# Side-chain swaps in a minibinder against bacterial ATP synthase subunit delta

A methionine set among acidic side chains distinguished the binding site on the target, bacterial ATP synthase subunit delta. The site was mostly helical, with aliphatic residues interspersed among aspartates and glutamates. All structures and binding effects were computed, not measured.

Target sequence: MRNFDERISISAKNYADALVKIVEDGVMTYNEVYDDLTAVQDILDMAPELSDVLKDPTVAFDMKVDIVNEIFKREVHEPIVNFLKILIEKKRFVEFSKIYAAYVNRLNKINNIQPVTVTSAIALTDEQKKGIAVKLEEKLKKQVQPRWNVDNGIIAGLVIKINDDVIDTSLKHKIDKISKDLLLK

Starting binder sequence: SEEEKHEKLIKKLKKERKEGVETVPVEEIEKEIEEVEKAAQKVLEKAEAIEEGEDELLKELLIEIYKKLRSQIGALRAKKYLAKLREEAERRNQ

The two are predicted to dock like this:
Amino acid sequence: MRNFDERISISAKNYADALVKIVEDGVMTYNEVYDDLTAVQDILDMAPELSDVLKDPTVAFDMKVDIVNEIFKREVHEPIVNFLKILIEKKRFVEFSKIYAAYVNRLNKINNIQPVTVTSAIALTDEQKKGIAVKLEEKLKKQVQPRWNVDNGIIAGLVIKINDDVIDTSLKHKIDKISKDLLLK
Amino acid sequence: SEEEKHEKLIKKLKKERKEGVETVPVEEIEKEIEEVEKAAQKVLEKAEAIEEGEDELLKELLIEIYKKLRSQIGALRAKKYLAKLREEAERRNQ
Repeated sequence: MRNFDERISISAKNYADALVKIVEDGVMTYNEVYDDLTAVQDILDMAPELSDVLKDPTVAFDMKVDIVNEIFKREVHEPIVNFLKILIEKKRFVEFSKIYAAYVNRLNKINNIQPVTVTSAIALTDEQKKGIAVKLEEKLKKQVQPRWNVDNGIIAGLVIKINDDVIDTSLKHKIDKISKDLLLK
Repeated sequence: SEEEKHEKLIKKLKKERKEGVETVPVEEIEKEIEEVEKAAQKVLEKAEAIEEGEDELLKELLIEIYKKLRSQIGALRAKKYLAKLREEAERRNQ
């Protein structure tokens, strides 16, 4: 048994990439696509006779389109309705659950990547950058996407910005922390 | 033909009935839709009554429950659509 499962997985990934492109083009957000796909999967799970009809190659395309319009136009955004019609046209609706899983995996991978801005007093070497990224990944339990800046205005250490949060490891911050700890004695 | 394709769908639905797929009258499905719609509306109203900065976790939970109720309504509408087709086919066989 060779790569048959891999080919199905590749097809599902390609359709999931089309869904990601809807988001990258600014038409929908990642969460809006996720919510819509989840609604479709839930409806299919709760109504297996609907799933059977949409998967059946002997049912006319126009009939399947009418059913999709009747059921899903009220529940999901129009780009997702159109995506379902494309799957029906390409005779790939049977793969919907795998496409949904592929999109969820892609979304989880994206959410597990944390953009960070790392500011240093002097330019960092490639080895130093790698070491900082590894430590950030360990602490955050996420992959990081660092942007490296140099600011001669800090004395020493690093200023790490995560979204709106700032983690300041500069010497001044360390001195302030030590002073605060001594006062708590 | 379109008539022939329509008949294939109806025959498929009858086969599923013979294989133990439970059938429910359209009126019963419509009643269930009304009940779930009322429940969904009540949940939505409770979520909307939670002011910004108040119990946001409860509001998020209520919104998730609302989404599940909406999916249940969608599934019921699918069952109703197919049930209507089955009832039309049964009338023609009389």

The 94-residue binder met the target with helices 1 and 3, the latter lying against that methionine, Met46. Each mutant was made from, and compared with, the best design so far, termed the baseline. Swaps always refer to binder residues.

(1) Lys12Gln, Glu16Gln and Lys79Arg were combined. Lys12 had formed a salt bridge with target Asp56, Glu16 lay near target Asp52, and Lys79 touched target Met46, Ala47 and Glu49. Our model suggested that the swaps did not affect recognition, and they were not kept. Gln12 still touched target Asp56, while target Glu49 gained a backbone hydrogen bond from Gln16 and a salt bridge from Arg79. Gains and losses may have cancelled.

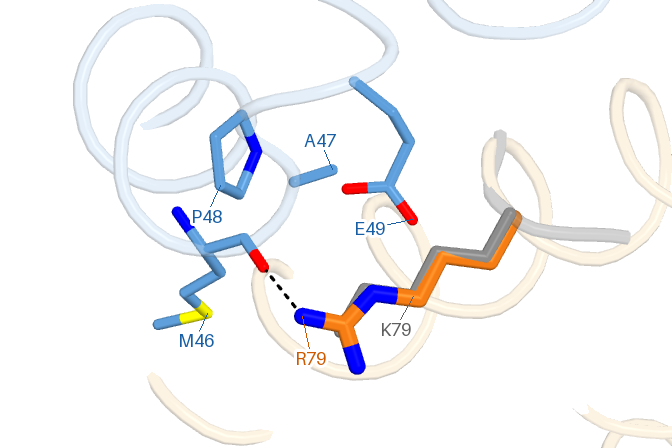
Lys79Arg, with the old side chain gray, the new one orange, and target Met46, Ala47, Pro48 and Glu49 blue. Only one of the repeated predictions is pictured each time, with dashes for its possible hydrogen bonds; the text follows the consensus of the predictions, so the two can differ.

(2) Glu2Arg, Lys68Tyr and Leu82His replaced, respectively, an acid near target Asp62, a lysine paired with target Asp42 and a leucine against target Glu49. The predicted interaction suffered greatly. No reliable binding mode emerged, so the cause remained unresolved, although removing the charge pair may have contributed.

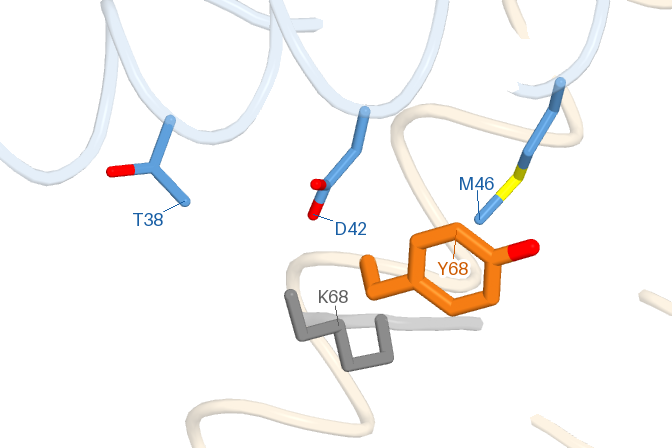
Lys68Tyr, laid onto the earlier design's pose, with target Thr38, Asp42 and Met46.

(3) Leu82Phe altered a helix 3 residue that had rested against target Glu49. When it came to this swap, predicted binding got better, and the mutant became the baseline. Phe82 kept that contact and reached target Leu50, Val53 and Ile67, while binder Arg86 gained a salt bridge to target Glu49. The ring probably filled a hydrophobic patch that leucine had covered poorly.

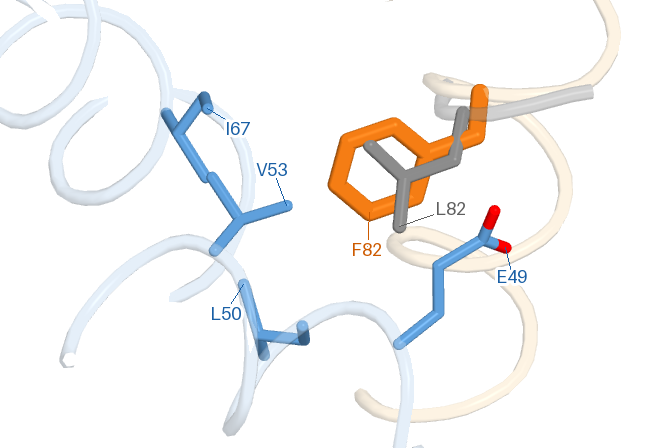
Leu82Phe with target Glu49, Leu50, Val53 and Ile67.

(4) Tyr81Lys replaced the neighboring ring, which had lain against target Ile67 and Glu70. Carrying it, the binder was predicted to be far weaker than the baseline. Lys81 paired with target Glu75 instead, and the binder shifted on the target. The new salt bridge apparently could not make up for the aromatic packing.

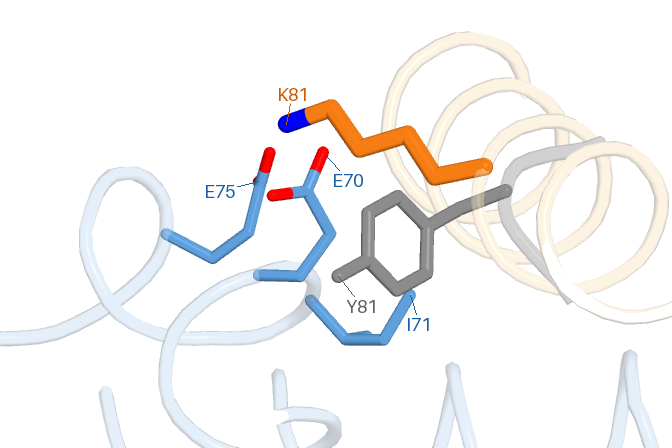
Tyr81Lys, with the old binder laid onto the new pose, beside target Glu70, Ile71 and Glu75.

(5) Leu9Ser, Arg77Glu and Tyr81Phe came together. Leu9 had touched target Val53 and Met63, Arg77 target Arg74 and Glu75, and Tyr81 target Ile67 and Glu70. Upon these swaps, the complex was predicted to form far less readily. The binder could not be placed with confidence. Lost hydrophobic packing at position 9 and repulsion between Glu77 and target Glu75 were both plausible causes.

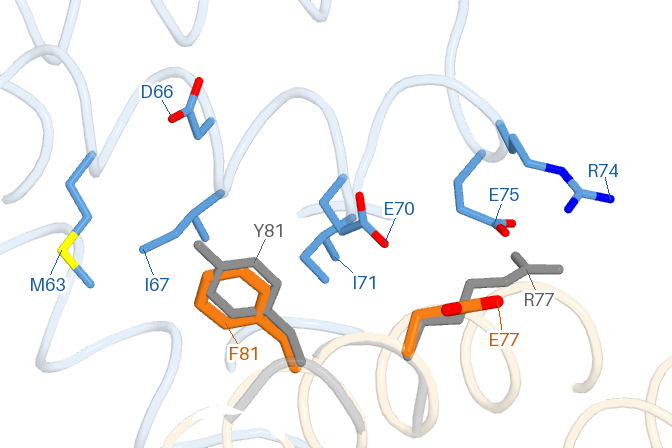
Tyr81Phe and Arg77Glu with target residues including Ile67, Glu70, Arg74 and Glu75.

(6) Lys12Asp, Lys67Phe and Arg86Met changed the salt-bridge partners of target Asp56, Asp35 and Glu49, respectively. Our model suggested that this combination severely hindered recognition. It gave no dependable structure of the complex. Removing several positive charges while adding a negative one probably suited the acidic surface poorly.

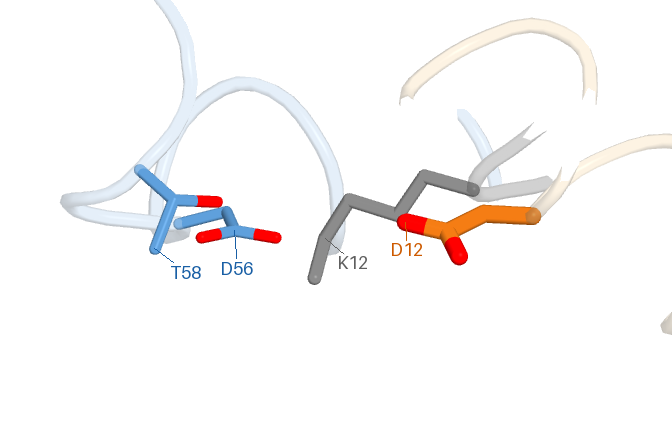
Lys12Asp, laid onto the earlier design's pose, with target Asp56 and Thr58.

(7) Gly74Lys added a side chain where helix 3 had only grazed target Ile43, Ile71 and Glu75. The modelled interaction suffered badly, and the binder's placement became uncertain. Glycine probably allowed a close approach that left no room for lysine, even with an acid nearby.

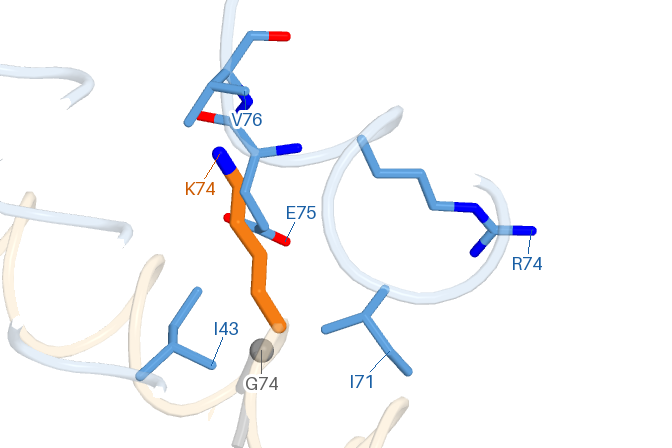
Gly74Lys, laid onto the earlier design's pose, with target residues including Ile43, Ile71 and Glu75.

(8) Glu51Pro changed a loop residue with no persistent target contact. When it came to this swap, predicted binding stayed where it was, as did the baseline. Binder Ala75 gained contact with target Ile43, but Pro51 itself remained outside the interface, which probably explained the tolerance.

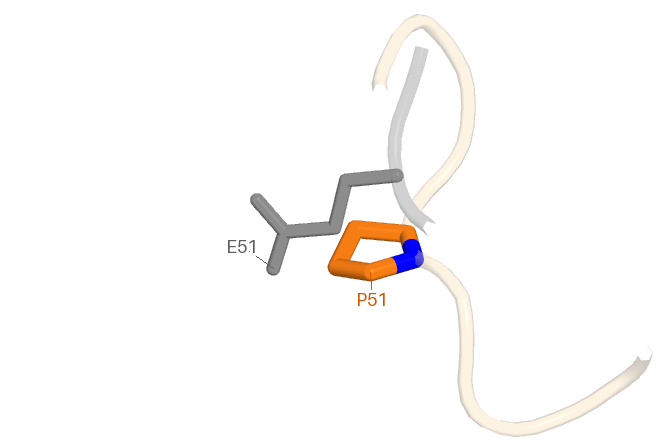
Glu51Pro, with no target residue close enough to be drawn.

(9) Lys68Arg, Ser71Ile and Phe82Leu were made along helix 3. Lys68 and Ser71 had both engaged target Asp42, and Phe82 had covered the hydrophobic patch. Our reading of the prediction was a large loss in affinity. Arg68 made no lasting contact, Ile71 met target Ala39, Asp42 and Ile43, and Leu82 retained only target Glu49. Undoing the gain of mutant 3 probably contributed, perhaps alongside the lost salt bridge and the added bulk at position 71.

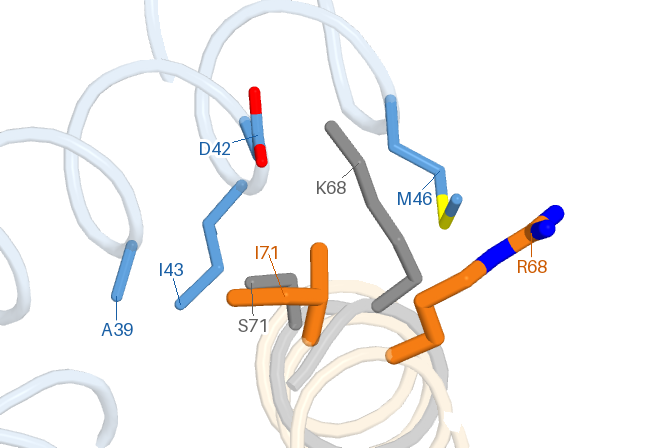
Ser71Ile and Lys68Arg with target Ala39, Asp42, Ile43 and Met46.

(10) Tyr81Arg exchanged the ring that contacted target Ile67 and Glu70. Carrying arginine, the binder was expected to be weaker than the baseline. It shifted, and Arg81 hydrogen-bonded to the backbone of target Glu70 and Ile71, paired with target Glu75 and lay against the like-charged target Arg74. As with lysine, polar contacts seemed a poor substitute for the ring.

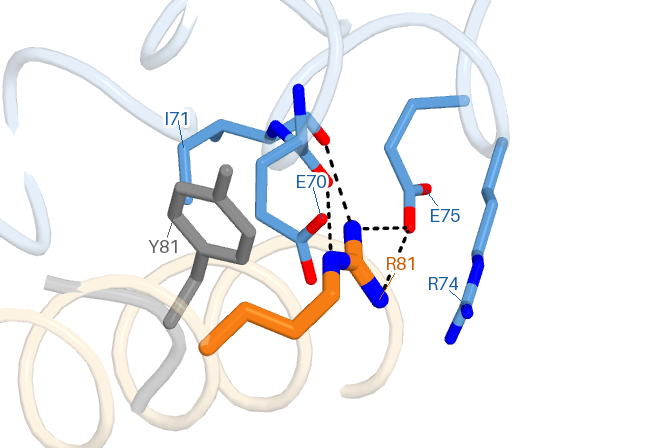
Tyr81Arg, with the old binder laid onto the new pose, beside target Glu70, Ile71, Arg74 and Glu75.

(11) Leu9Ile, Lys67Tyr and Lys79Val were combined. Leu9 had touched target Val53 and Met63, Lys67 had paired with target Asp35, and Lys79 had no stable contact in this baseline. Upon these swaps, the modelled complex formed far less readily. Ile9 kept only target Met63, Tyr67 and Val79 found no lasting partner, and binder Phe82 lost target Ile67. Poorer packing and the missing salt bridge may both have mattered.

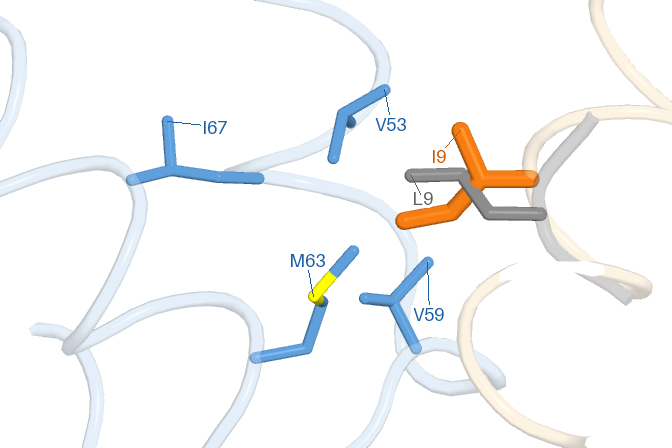
Leu9Ile with target Val53, Val59, Met63 and Ile67.

(12) Leu13Lys altered a helix 1 residue that lay against target Glu49. Our model suggested that recognition was essentially unaffected, and the swap was not kept. The binder shifted, and Lys13 made no persistent contact. The leucine contact therefore appeared dispensable.

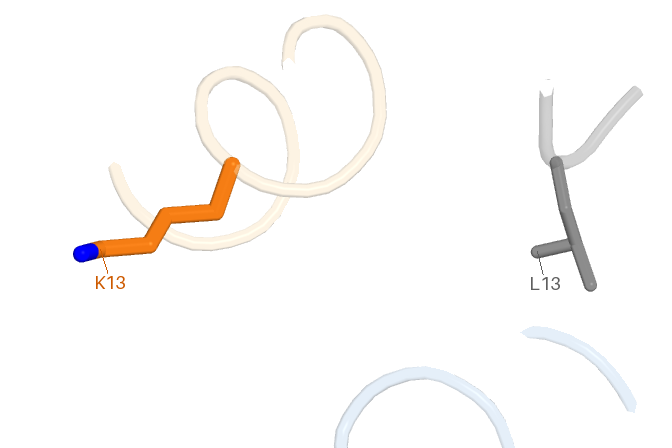
Leu13Lys, with the old binder laid onto the new pose and no target residue close enough to be drawn.

(13) Lys15Val, Leu57Glu and Ser71Ala came together. Of the old residues, only Ser71 had consistently touched the target, at Asp42. The predicted interaction benefited, and all three swaps entered the baseline. Ala71 packed against target Asp42 and Met46, while Val15 and Glu57 stayed out of steady contact. A small, nonpolar, helix-favoring residue plausibly suited the methionine, although no mutant isolated its effect.

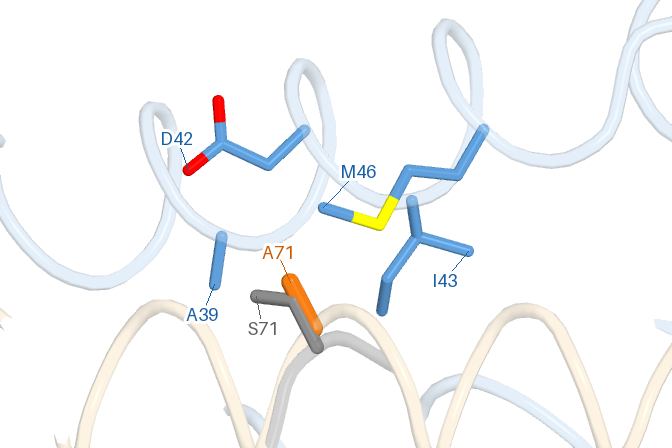
Ser71Ala with target Ala39, Asp42, Ile43 and Met46.

(14) Lys12Leu replaced the helix 1 lysine paired with target Asp56. Here, computed binding stayed about where it was, and the baseline was retained. Leu12 rested against the same aspartate, suggesting that this salt bridge was replaceable, as mutant 1 had also implied.

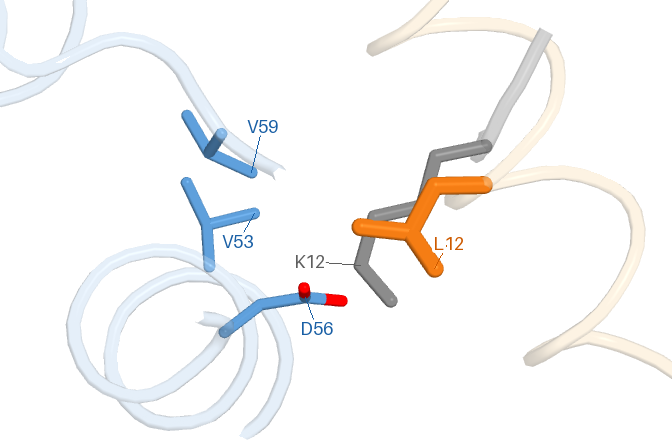
Lys12Leu with target Val53, Asp56 and Val59.

(15) Lys79Arg, Tyr81Lys and Phe82Leu changed a lysine without a stable partner and both rings that contacted target Ile67. When it came to this set, predicted binding got much worse. Arg79 only brushed target Glu49. Lys81 kept target Ile67 and Glu70 and paired with target Asp66, but Leu82 lost target Leu50 and Ile67. Mutants 3 and 4 suggested that losing either ring could have contributed.

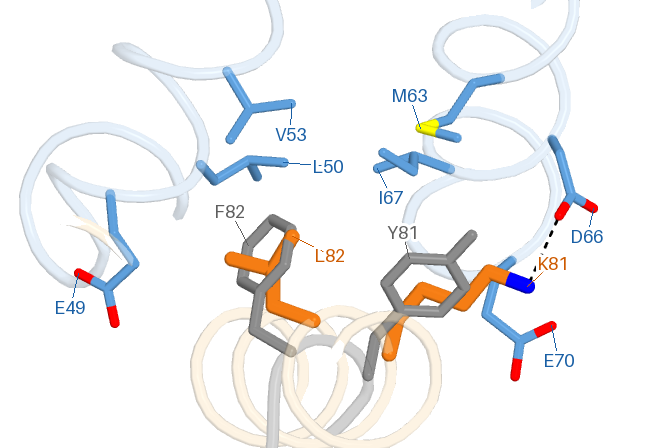
Phe82Leu and Tyr81Lys with target residues including Glu49, Leu50, Val53, Asp66, Ile67 and Glu70.

(16) Ala75Trp enlarged a helix 3 residue that sat against target Met46. We read the prediction as a large loss in affinity. No credible arrangement of the complex was found, probably because the indole could not fit where a methyl group had been.

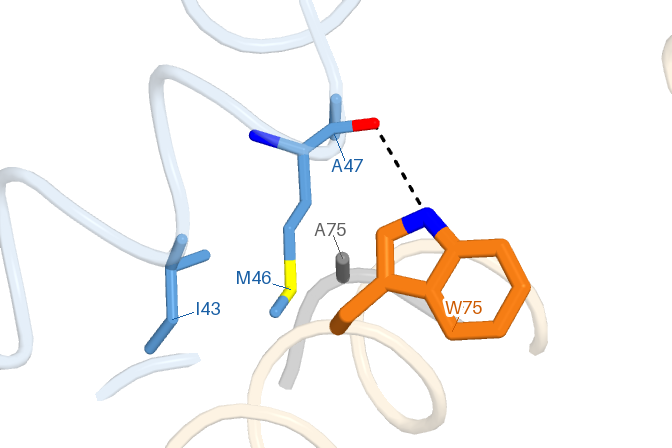
Ala75Trp with target Ile43, Met46 and Ala47.

(17) Lys12His, Arg77Ser and Phe82Tyr altered the salt-bridge partners of target Asp56 and Glu75 and the ring on the hydrophobic patch. Carrying them, the binder was predicted to be far weaker than the baseline. His12 hydrogen-bonded to target Asp56, Ser77 scarcely reached target Ile71, and Tyr82 kept only target Glu49. The nonpolar patch may have disfavored a hydroxyl, but the lost Arg77 salt bridge could also have been responsible.

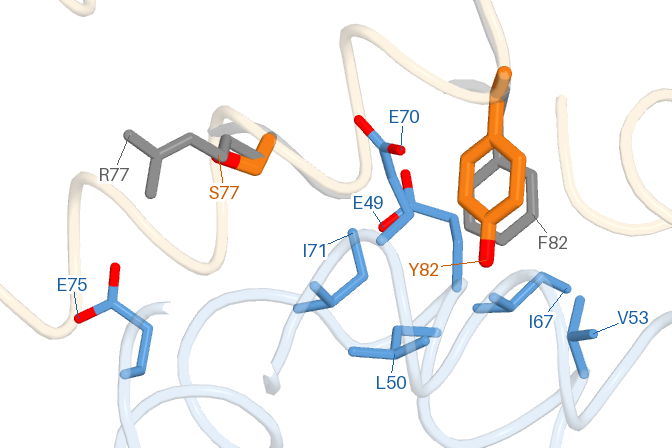
Phe82Tyr and Arg77Ser with target residues including Glu49, Leu50, Val53, Ile67, Ile71 and Glu75.

(18) Ala71Ile, Gly74Arg and Ala78Met lay along one face of helix 3. Ala71 had touched target Asp42 and Met46, Gly74 had skimmed target Ile43 and Ile71, and Ala78 had met target Leu50 and Ile71. Upon these swaps, the complex was expected to form far less readily. The binder had no well-defined placement. Added bulk probably held the helix off the target, consistent with mutant 7, though the swaps were not separated.

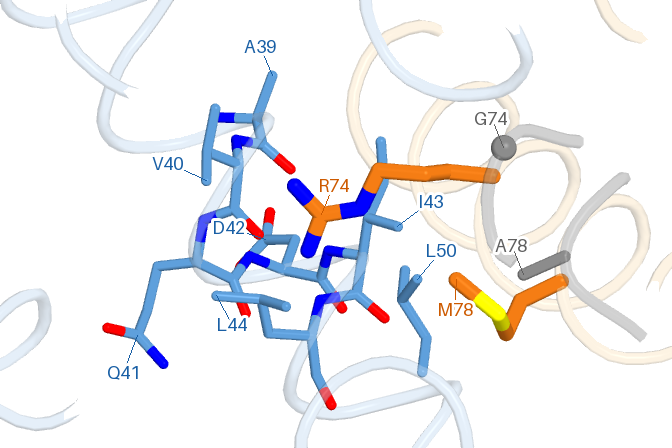
Ala78Met and Gly74Arg, laid onto the earlier design's pose, with target residues including Ala39, Asp42, Ile43 and Leu50.

The best design overall was mutant 13, which carried Lys15Val, Leu57Glu, Ser71Ala and the earlier Leu82Phe. It was predicted to bind far better than the starting design, with a confidently modelled interface.

Final binder sequence: SEEEKHEKLIKKLKVERKEGVETVPVEEIEKEIEEVEKAAQKVLEKAEAIEEGEDEELKELLIEIYKKLRAQIGALRAKKYFAKLREEAERRNQ

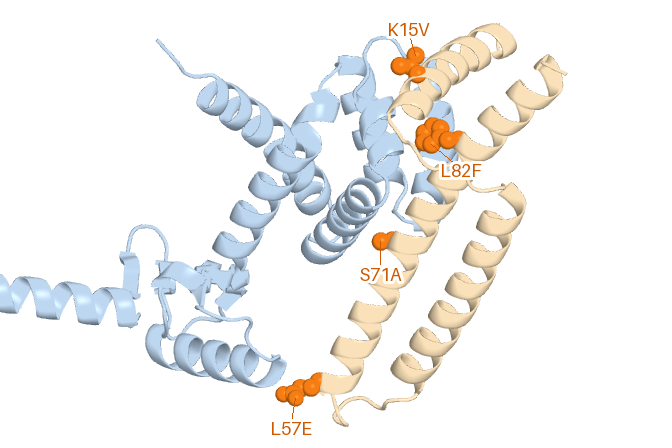
The final complex, with the target pale blue, the binder pale orange and side chains that differ from the start as orange spheres.

The predictions favored a binder whose helix 3 presented small residues followed by aromatic ones. Ala71, Gly74, Ala75 and Ala78 apparently let the helix lie close to target Ile43, Met46, Leu50 and Ile71. Binder Tyr81 covered target Ile67 and Glu70, and Phe82 reached the patch formed by target Leu50, Val53 and Ile67. On helix 1, Leu9 extended the nonpolar contact to target Val53 and Met63. Around this core, binder Lys67, Lys68, Arg70, Arg77 and Arg86 supplied positive partners for target Asp35, Asp42, Glu75 and Glu49, although neither they nor Leu9 were tested singly.

Binder positions 12, 13 and 51 tolerated the single swaps tried. The predictions disfavored large side chains at positions 74 and 75, lysine or arginine at 81, leucine and possibly tyrosine in place of Phe82, and the removal of several salt bridges at once.